Designing a minibinder for very short patch repair endonuclease

Target, very short patch repair endonuclease from Pseudomonadota: MADIVSKAKRSRMMSGIRSKNTRPELIVRSALHSRGFRYRLHDPNLPGKPDLVFPSLKSAIFVNGCFWHGHSCNLFRLPKTNTDFWAGKIEANRMRDARVRERLDAIGLRHFTVWECSLRGRSQDEMKGTIDECVCWLEAAREGVV

Starting binder: QDKEELEEEAMEMYMDIAMELRDDIREEGYSEEEADRLLRERAEQAMEFLAEDFEKQTGMSAEEVKAIFRKHGEDMMEYVLQ

Here is the predicted structure of the unmutated complex.
Amino acid sequence: MADIVSKAKRSRMMSGIRSKNTRPELIVRSALHSRGFRYRLHDPNLPGKPDLVFPSLKSAIFVNGCFWHGHSCNLFRLPKTNTDFWAGKIEANRMRDARVRERLDAIGLRHFTVWECSLRGRSQDEMKGTIDECVCWLEAAREGVV
Amino acid sequence: QDKEELEEEAMEMYMDIAMELRDDIREEGYSEEEADRLLRERAEQAMEFLAEDFEKQTGMSAEEVKAIFRKHGEDMMEYVLQ
């Protein structure tokens, strides 16, 4: 039986699973690192274990999947089958996200969300625009510190 | 509690992989019908090795993981294909 998924593709998928890093998350990490930013990943001591933490900027970035976090984007729709089940699960996730944001606000940690739809399936120029937005947001923290 | 969190992690893993496969297939230039069929075939193959890896990481049996994928997979595929 022929292997439909290449060995290289399988290896990339398994690496992402083991590290719990999604493809959009890896794009953001790589781009910000190349721009000179340094960060910690998935800090277990912070509310929501933000994907990227910038301690010197008192800032955190979440890279969220649009389905699981219920993003109001043009690409998102609930499945037509088992709709009530999915609506409930996604609403619970949105409530959890809101509580996480409240806790982050309480400890003075700035937070920003990058949505999957702004990265996945986008042109290089579109992705660059998303990364430029992240950079601008992060640099605003430096101005506030100065 | 813990089991519900693992089920959610398994479903999130499946969704992310399905979207990655979809994006790869779309870059290859197939018609929509061919892309749909190919995605379903590749996701089915991926289900097997994803379940085995999830078991290694979490201890949840691969049979339970595959049951989760089968229970929810069509709903998630419906989202991915739209």

Every structure and binding outcome here comes from computation rather than measurement.

1. Problem: Can you tell whether Q45→N in the starting binder improves or worsens predicted binding? Solution: Neither; it looks neutral. Q45, in helix 2, lies against target I4 and V5 and hydrogen-bonds to their backbone. The shorter asparagine only grazes target M1 and A2, so those hydrogen bonds seem dispensable. The starting binder remains the running best.

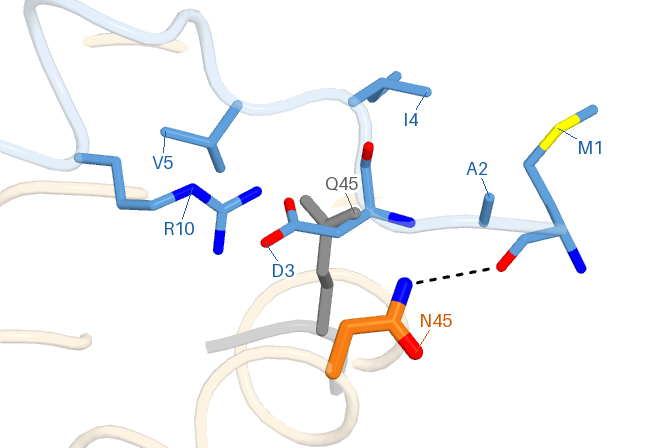
Binder Q45→N near target I4 and V5, with the old side chain gray, the new one orange and target residues blue. Only one of the repeated predictions is pictured each time, with dashes for its possible hydrogen bonds; the description keeps to bonds found in a majority of the models.

2. Problem: Which direction does predicted affinity move with binder substitution Y79→R? Solution: Sharply downward. Y79, in helix 3, rests against target F67 and F76, whereas the mutant has no reliable modelled placement. A flexible, charged arginine probably cannot replace a ring on this aromatic, water-avoiding patch. Y79 stays.

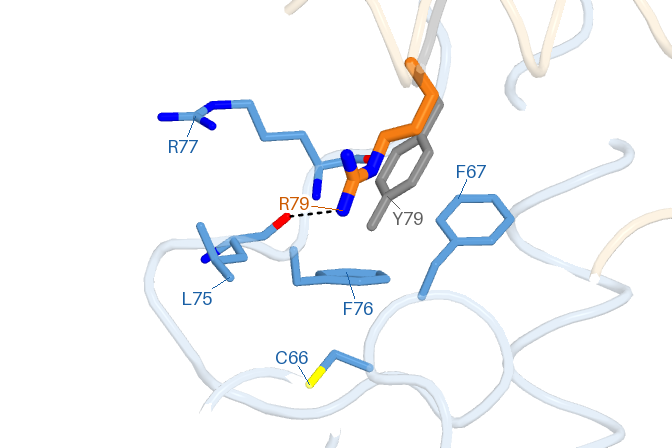
Binder Y79→R near target F67 and F76.

3. Problem: Classify the predicted effect of binder substitutions M11→F, M19→Q, E20→Q and Y79→I: enhancing, neutral or detrimental? Solution: Strongly detrimental. In helix 1, M11 touches target W68, W86 and K89, M19 touches target E116 and R120, and E20 forms a salt bridge with target K9. The mutant cannot be placed with confidence. Losing the Y79 ring again is a plausible cause, but any of the four could contribute, and none is kept.

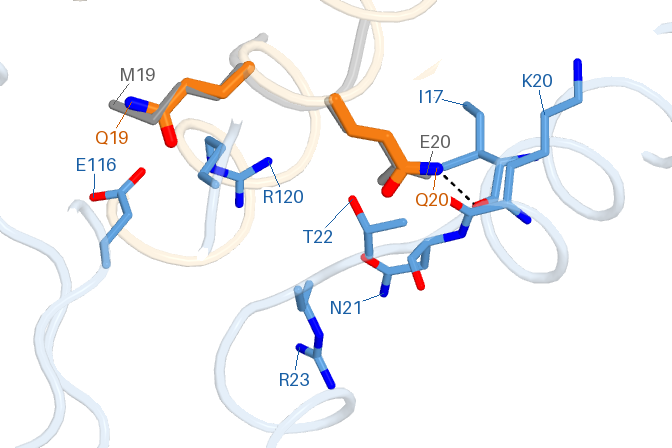
Binder E20→Q and M19→Q near target R23, E116 and R120.

4. Problem: Are binder substitutions E8→F, M15→L, I17→L and R42→F predicted to harm or help the complex? Solution: Neither; they are roughly neutral. F8 trades a salt bridge with target K89 for packing against it and target W68. L15 keeps target F67 and adds W68, L17 moves from target M13 to I17, and F42 exchanges target I4 for R10 and M13 while keeping V5. The binder shifts, its E20 pairing with target R23 while its D16 and D24 lose salt bridges. Added nonpolar contact may just offset the losses, and the running best is unchanged.

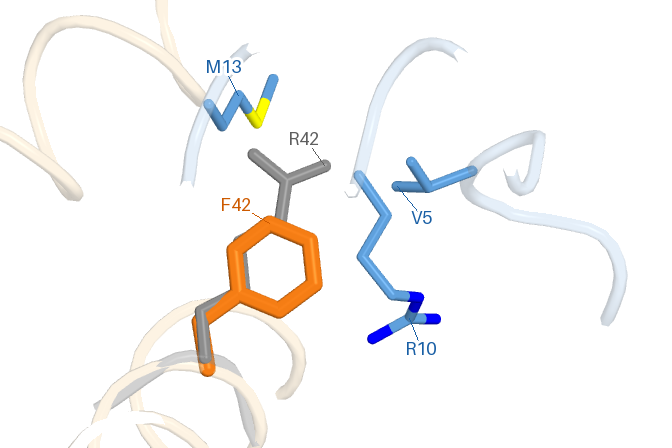
Binder R42→F near target V5, R10 and M13, with the old binder overlaid on the new pose.

5. Problem: Does binder substitution H72→K improve or worsen predicted binding? Solution: It improves it. In helix 3, both side chains lie against target F85 and W86, and lysine's long carbon chain can suit such rings. Elsewhere, binder M11 gains target F85 and binder E20 gains target R23, while binder D16 loses its salt bridge to target R120. The gain belongs to this one substitution, though the contacts do not clearly explain it. K72 enters the running best.

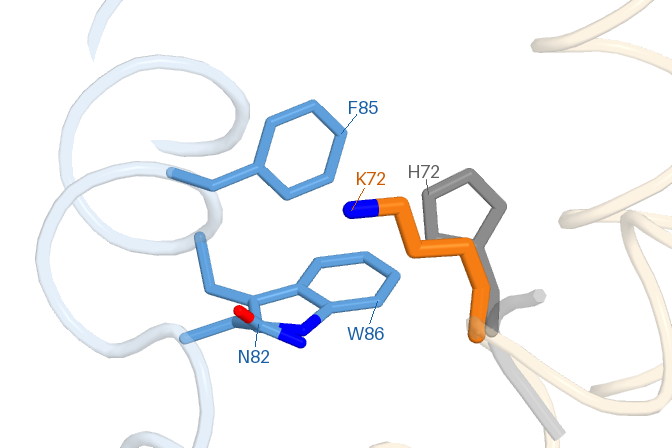
Binder H72→K near target N82, F85 and W86.

6. Problem: Which way does predicted affinity move with binder substitutions M11→A and Q45→H? Solution: Far downward. M11 sits against target W68, F85 and W86, and Q45 against target I4 and V5; the mutant yields no trustworthy complex. Alanine is too short to fill methionine's place among the rings. Since position 45 has already tolerated a change, M11→A is the likelier cause, though histidine is not tested alone. Both are dropped.

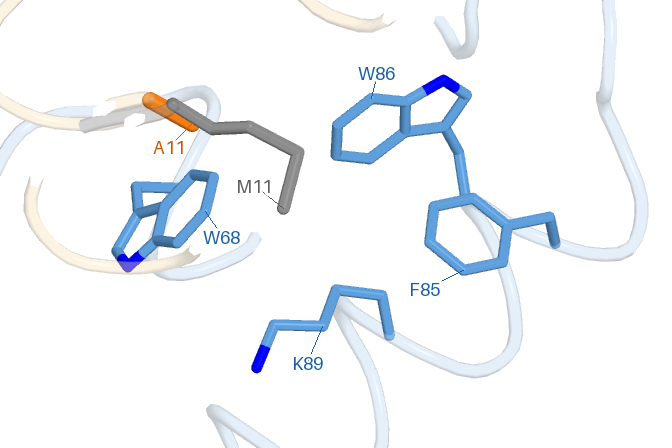
Binder M11→A near target W68, F85, W86 and K89.

7. Problem: Are binder substitutions E8→D, M13→R, F49→L and M76→L enhancing, neutral or detrimental in the prediction? Solution: Enhancing. The binder shifts, and D8 forms a salt bridge with target K89, where E8 had been pairing with target R96. R13 gives up packing on target I17 for hydrogen bonds to target S15 and the backbone of R12, despite the nearby like charge. L49 keeps target M13 but loses R10 and M14, and L76 preserves contact with target F67 and W86. Binder E4 also pairs with target K89, and binder L6 meets target I17 and R18. The new seating may explain the gain, but no single substitution can be credited. All four join the running best.

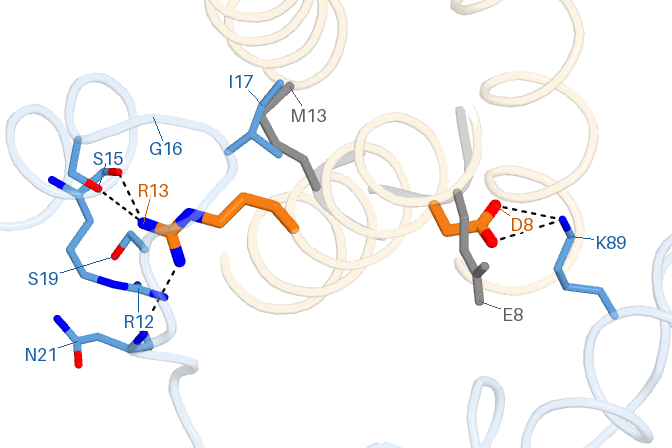
Binder M13→R and E8→D near target R12, S15, I17 and K89.

8. Problem: Is binder substitution R42→Q harmful or helpful to the modelled complex? Solution: Neither. R42, in helix 2, contacts target I4, while glutamine merely brushes target V5 and M13. Binder Q82 picks up a hydrogen bond to target R77. Together with the neutral mutant carrying F42, this suggests that position 42 matters little. The running best keeps R42.

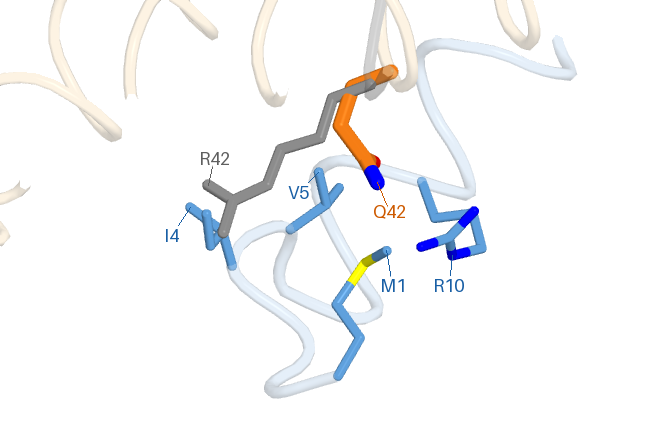
Binder R42→Q near target I4, V5 and R10.

9. Problem: Can you tell whether binder substitutions L6→E, E20→H, Q45→L and E78→L improve or worsen predicted binding? Solution: They worsen it. The binder shifts, and E6 has no stable partner where leucine covered target I17 and R18. H20 loses glutamate's salt bridges to target K9 and R12. L78 gives up packing on target P79 and K80 and a hydrogen bond to the latter's backbone. L45 does settle against target M13, but that apparently cannot offset the losses. The cause is not isolated, and all four are discarded.

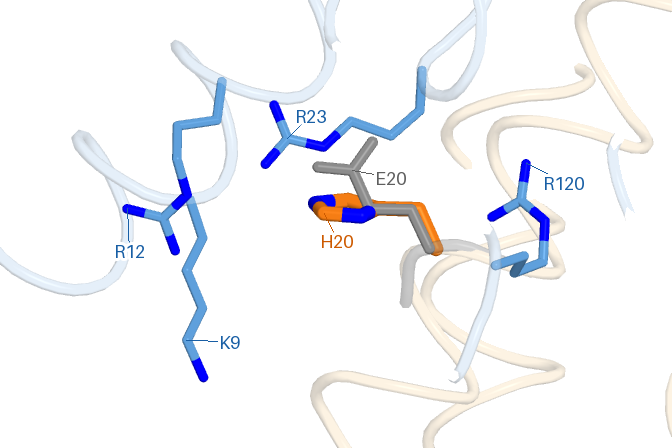
Binder E20→H near target K9, R12, R23 and R120.

10. Problem: Which direction does computed affinity move with binder substitution M19→W? Solution: Downward. M19 reaches target E116 and R120, whereas tryptophan retains only R120, and binder E78 loses contact with target P79. A bulky, rigid ring probably fits this charged spot less well than a slimmer chain. M19 stays.

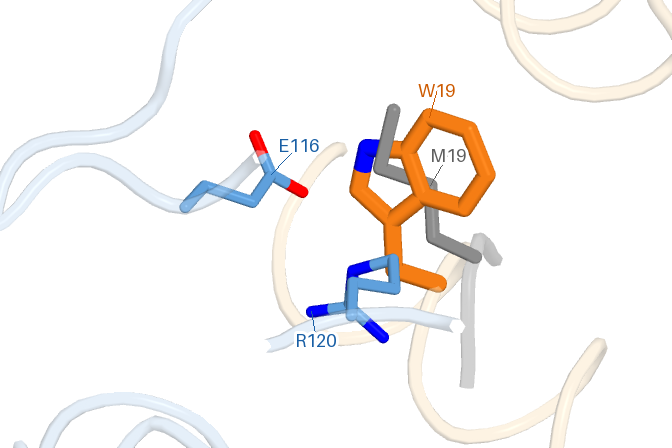
Binder M19→W near target E116 and R120.

11. Problem: Classify the predicted effect of binder substitutions D8→E and E20→D: enhancing, neutral or detrimental? Solution: Neutral. Either acid at position 8 pairs with target K89. The shorter D20 exchanges salt bridges to target K9 and R12 for one to R120. Binder D24 gains a bridge to target R23, while binder E4 and D16 lose bridges. This positively charged surface seems to offer interchangeable partners. The running best stands.

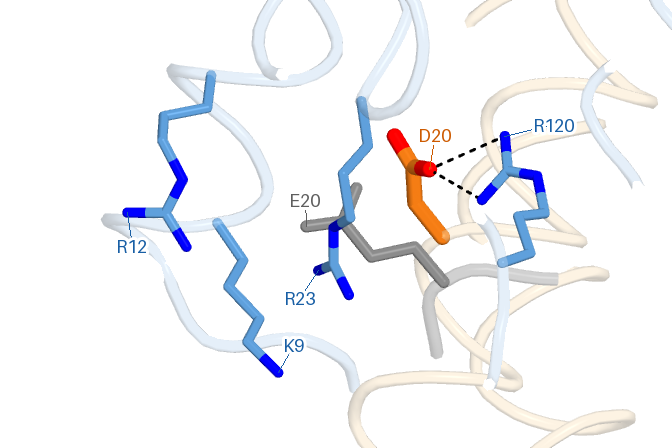
Binder E20→D near target K9, R12, R23 and R120.

12. Problem: Are binder substitutions E20→N and D53→V expected to harm or help the complex? Solution: They help. N20 gives up the salt bridges to target K9 and R12, stays against target R23 and hydrogen-bonds to target R120. In helix 2, D53 touches target I17 and hydrogen-bonds to its backbone, while V53 nestles against target M14, I17 and R18. The binder shifts, restoring its M11 to target W86 and pulling its L6 off target I17 and R18. Valine plausibly suits this largely nonpolar patch better than an acid, but neither substitution is tested alone. Both enter the running best.

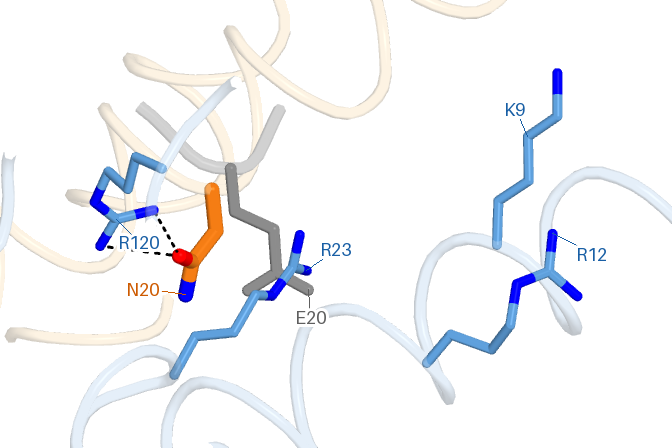
Binder E20→N near target K9, R12, R23 and R120.

13. Problem: Do binder substitutions E12→T and D16→N improve or worsen modelled binding? Solution: Neither; they look neutral. E12 lies against target W68 and hydrogen-bonds to it, but threonine scarcely reaches it. N16 stays on target T22 and replaces a salt bridge to target R120 with a hydrogen bond. Neither negative charge appears essential. The running best is unchanged.

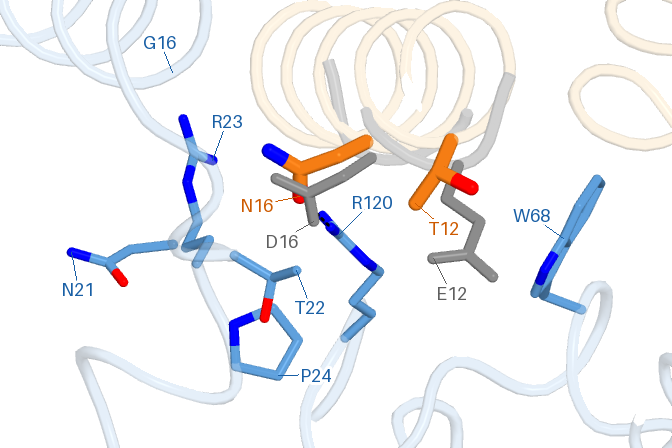
Binder D16→N and E12→T near target T22, W68 and R120.

14. Problem: Which way does predicted affinity move with binder substitutions N20→M and L50→I? Solution: Downward. M20 leans on target R12, abandoning asparagine's contact with target R23 and its hydrogen bond to R120. Binder R22 also comes close to the like charge of target R120. I50 touches target I17 just as leucine does, so the lost polar group at position 20 is the likelier cause, though isoleucine's different branching could matter. Neither is kept.

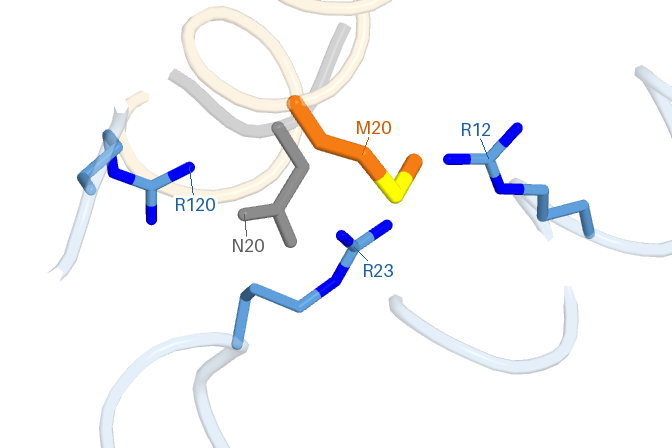
Binder N20→M near target R12, R23 and R120.

15. Problem: Are binder substitutions V53→R and K71→R predicted to be enhancing, neutral or detrimental? Solution: Neutral. R53 only skims target I17 and R18 and loses target M14, while either residue at position 71 hardly reaches target N82. Binder R13 moves its hydrogen bonding from the backbone of target I17 to that of S19 and N21, which may compensate. Valine's packing thus appears replaceable, a reason not to credit it alone for the earlier gain. The running best stands.

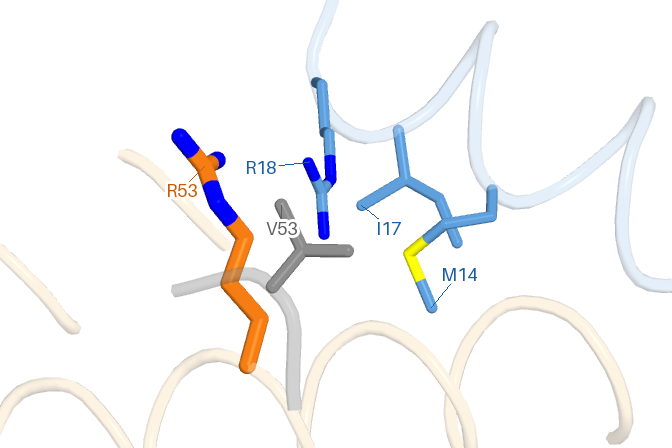
Binder V53→R near target M14, I17 and R18.

16. Problem: Is binder substitution M19→L harmful or helpful to the predicted complex? Solution: Neither; it is roughly neutral. Both side chains rest against target R120, and binder Q82 adds a hydrogen bond to target R77. Leucine also contacts only R120, so tryptophan's earlier penalty more likely reflects bulk than the missing target E116 contact. M19 is retained.

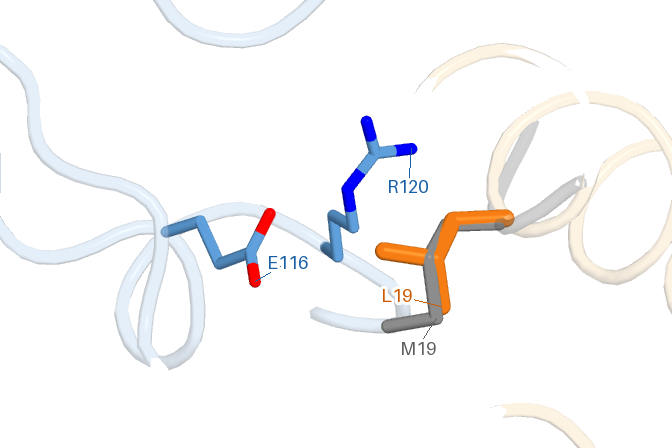
Binder M19→L near target E116 and R120.

The best design overall is mutant 12, which carries E8→D, M13→R, E20→N, F49→L, D53→V, H72→K and M76→L and is predicted to bind far better than the starting binder.

Final binder: QDKEELEDEAMERYMDIAMNLRDDIREEGYSEEEADRLLRERAEQAMELLAEVFEKQTGMSAEEVKAIFRKKGEDLMEYVLQ

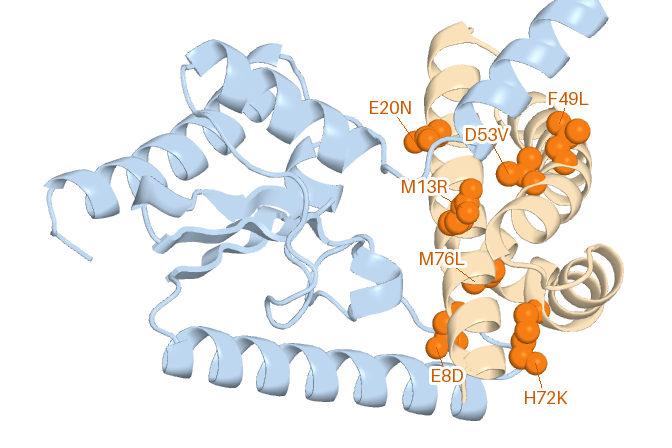
The final complex, with the target pale blue, the binder pale orange and side chains that differ from the start as orange spheres.

The predictions favor a binder that covers the target's aromatic residues F67, W68, F76, F85 and W86. Binder Y79 has the clearest support, and M11 probably matters too, with M15, K72 and L76 completing the cover. Beside them, binder D75 hydrogen-bonds to target T81, N82 and W86, although it is never varied. A second patch, around target M13, M14 and I17, takes aliphatic side chains at binder positions 49, 50 and 53, with arginine also tolerated at 53.

On the target's positively charged surface, the predictions favor a small polar residue at binder position 20, near target R23 and R120, and methionine or leucine at 19. Either acid serves at binder position 8, opposite target K89, and positions 12, 16, 42 and 45 accept some change. The clearest things to avoid are arginine at binder position 79 and tryptophan at 19. Alanine or phenylalanine at 11, isoleucine at 79, and methionine, histidine or glutamine at 20 also warrant caution, though each appears only alongside other substitutions.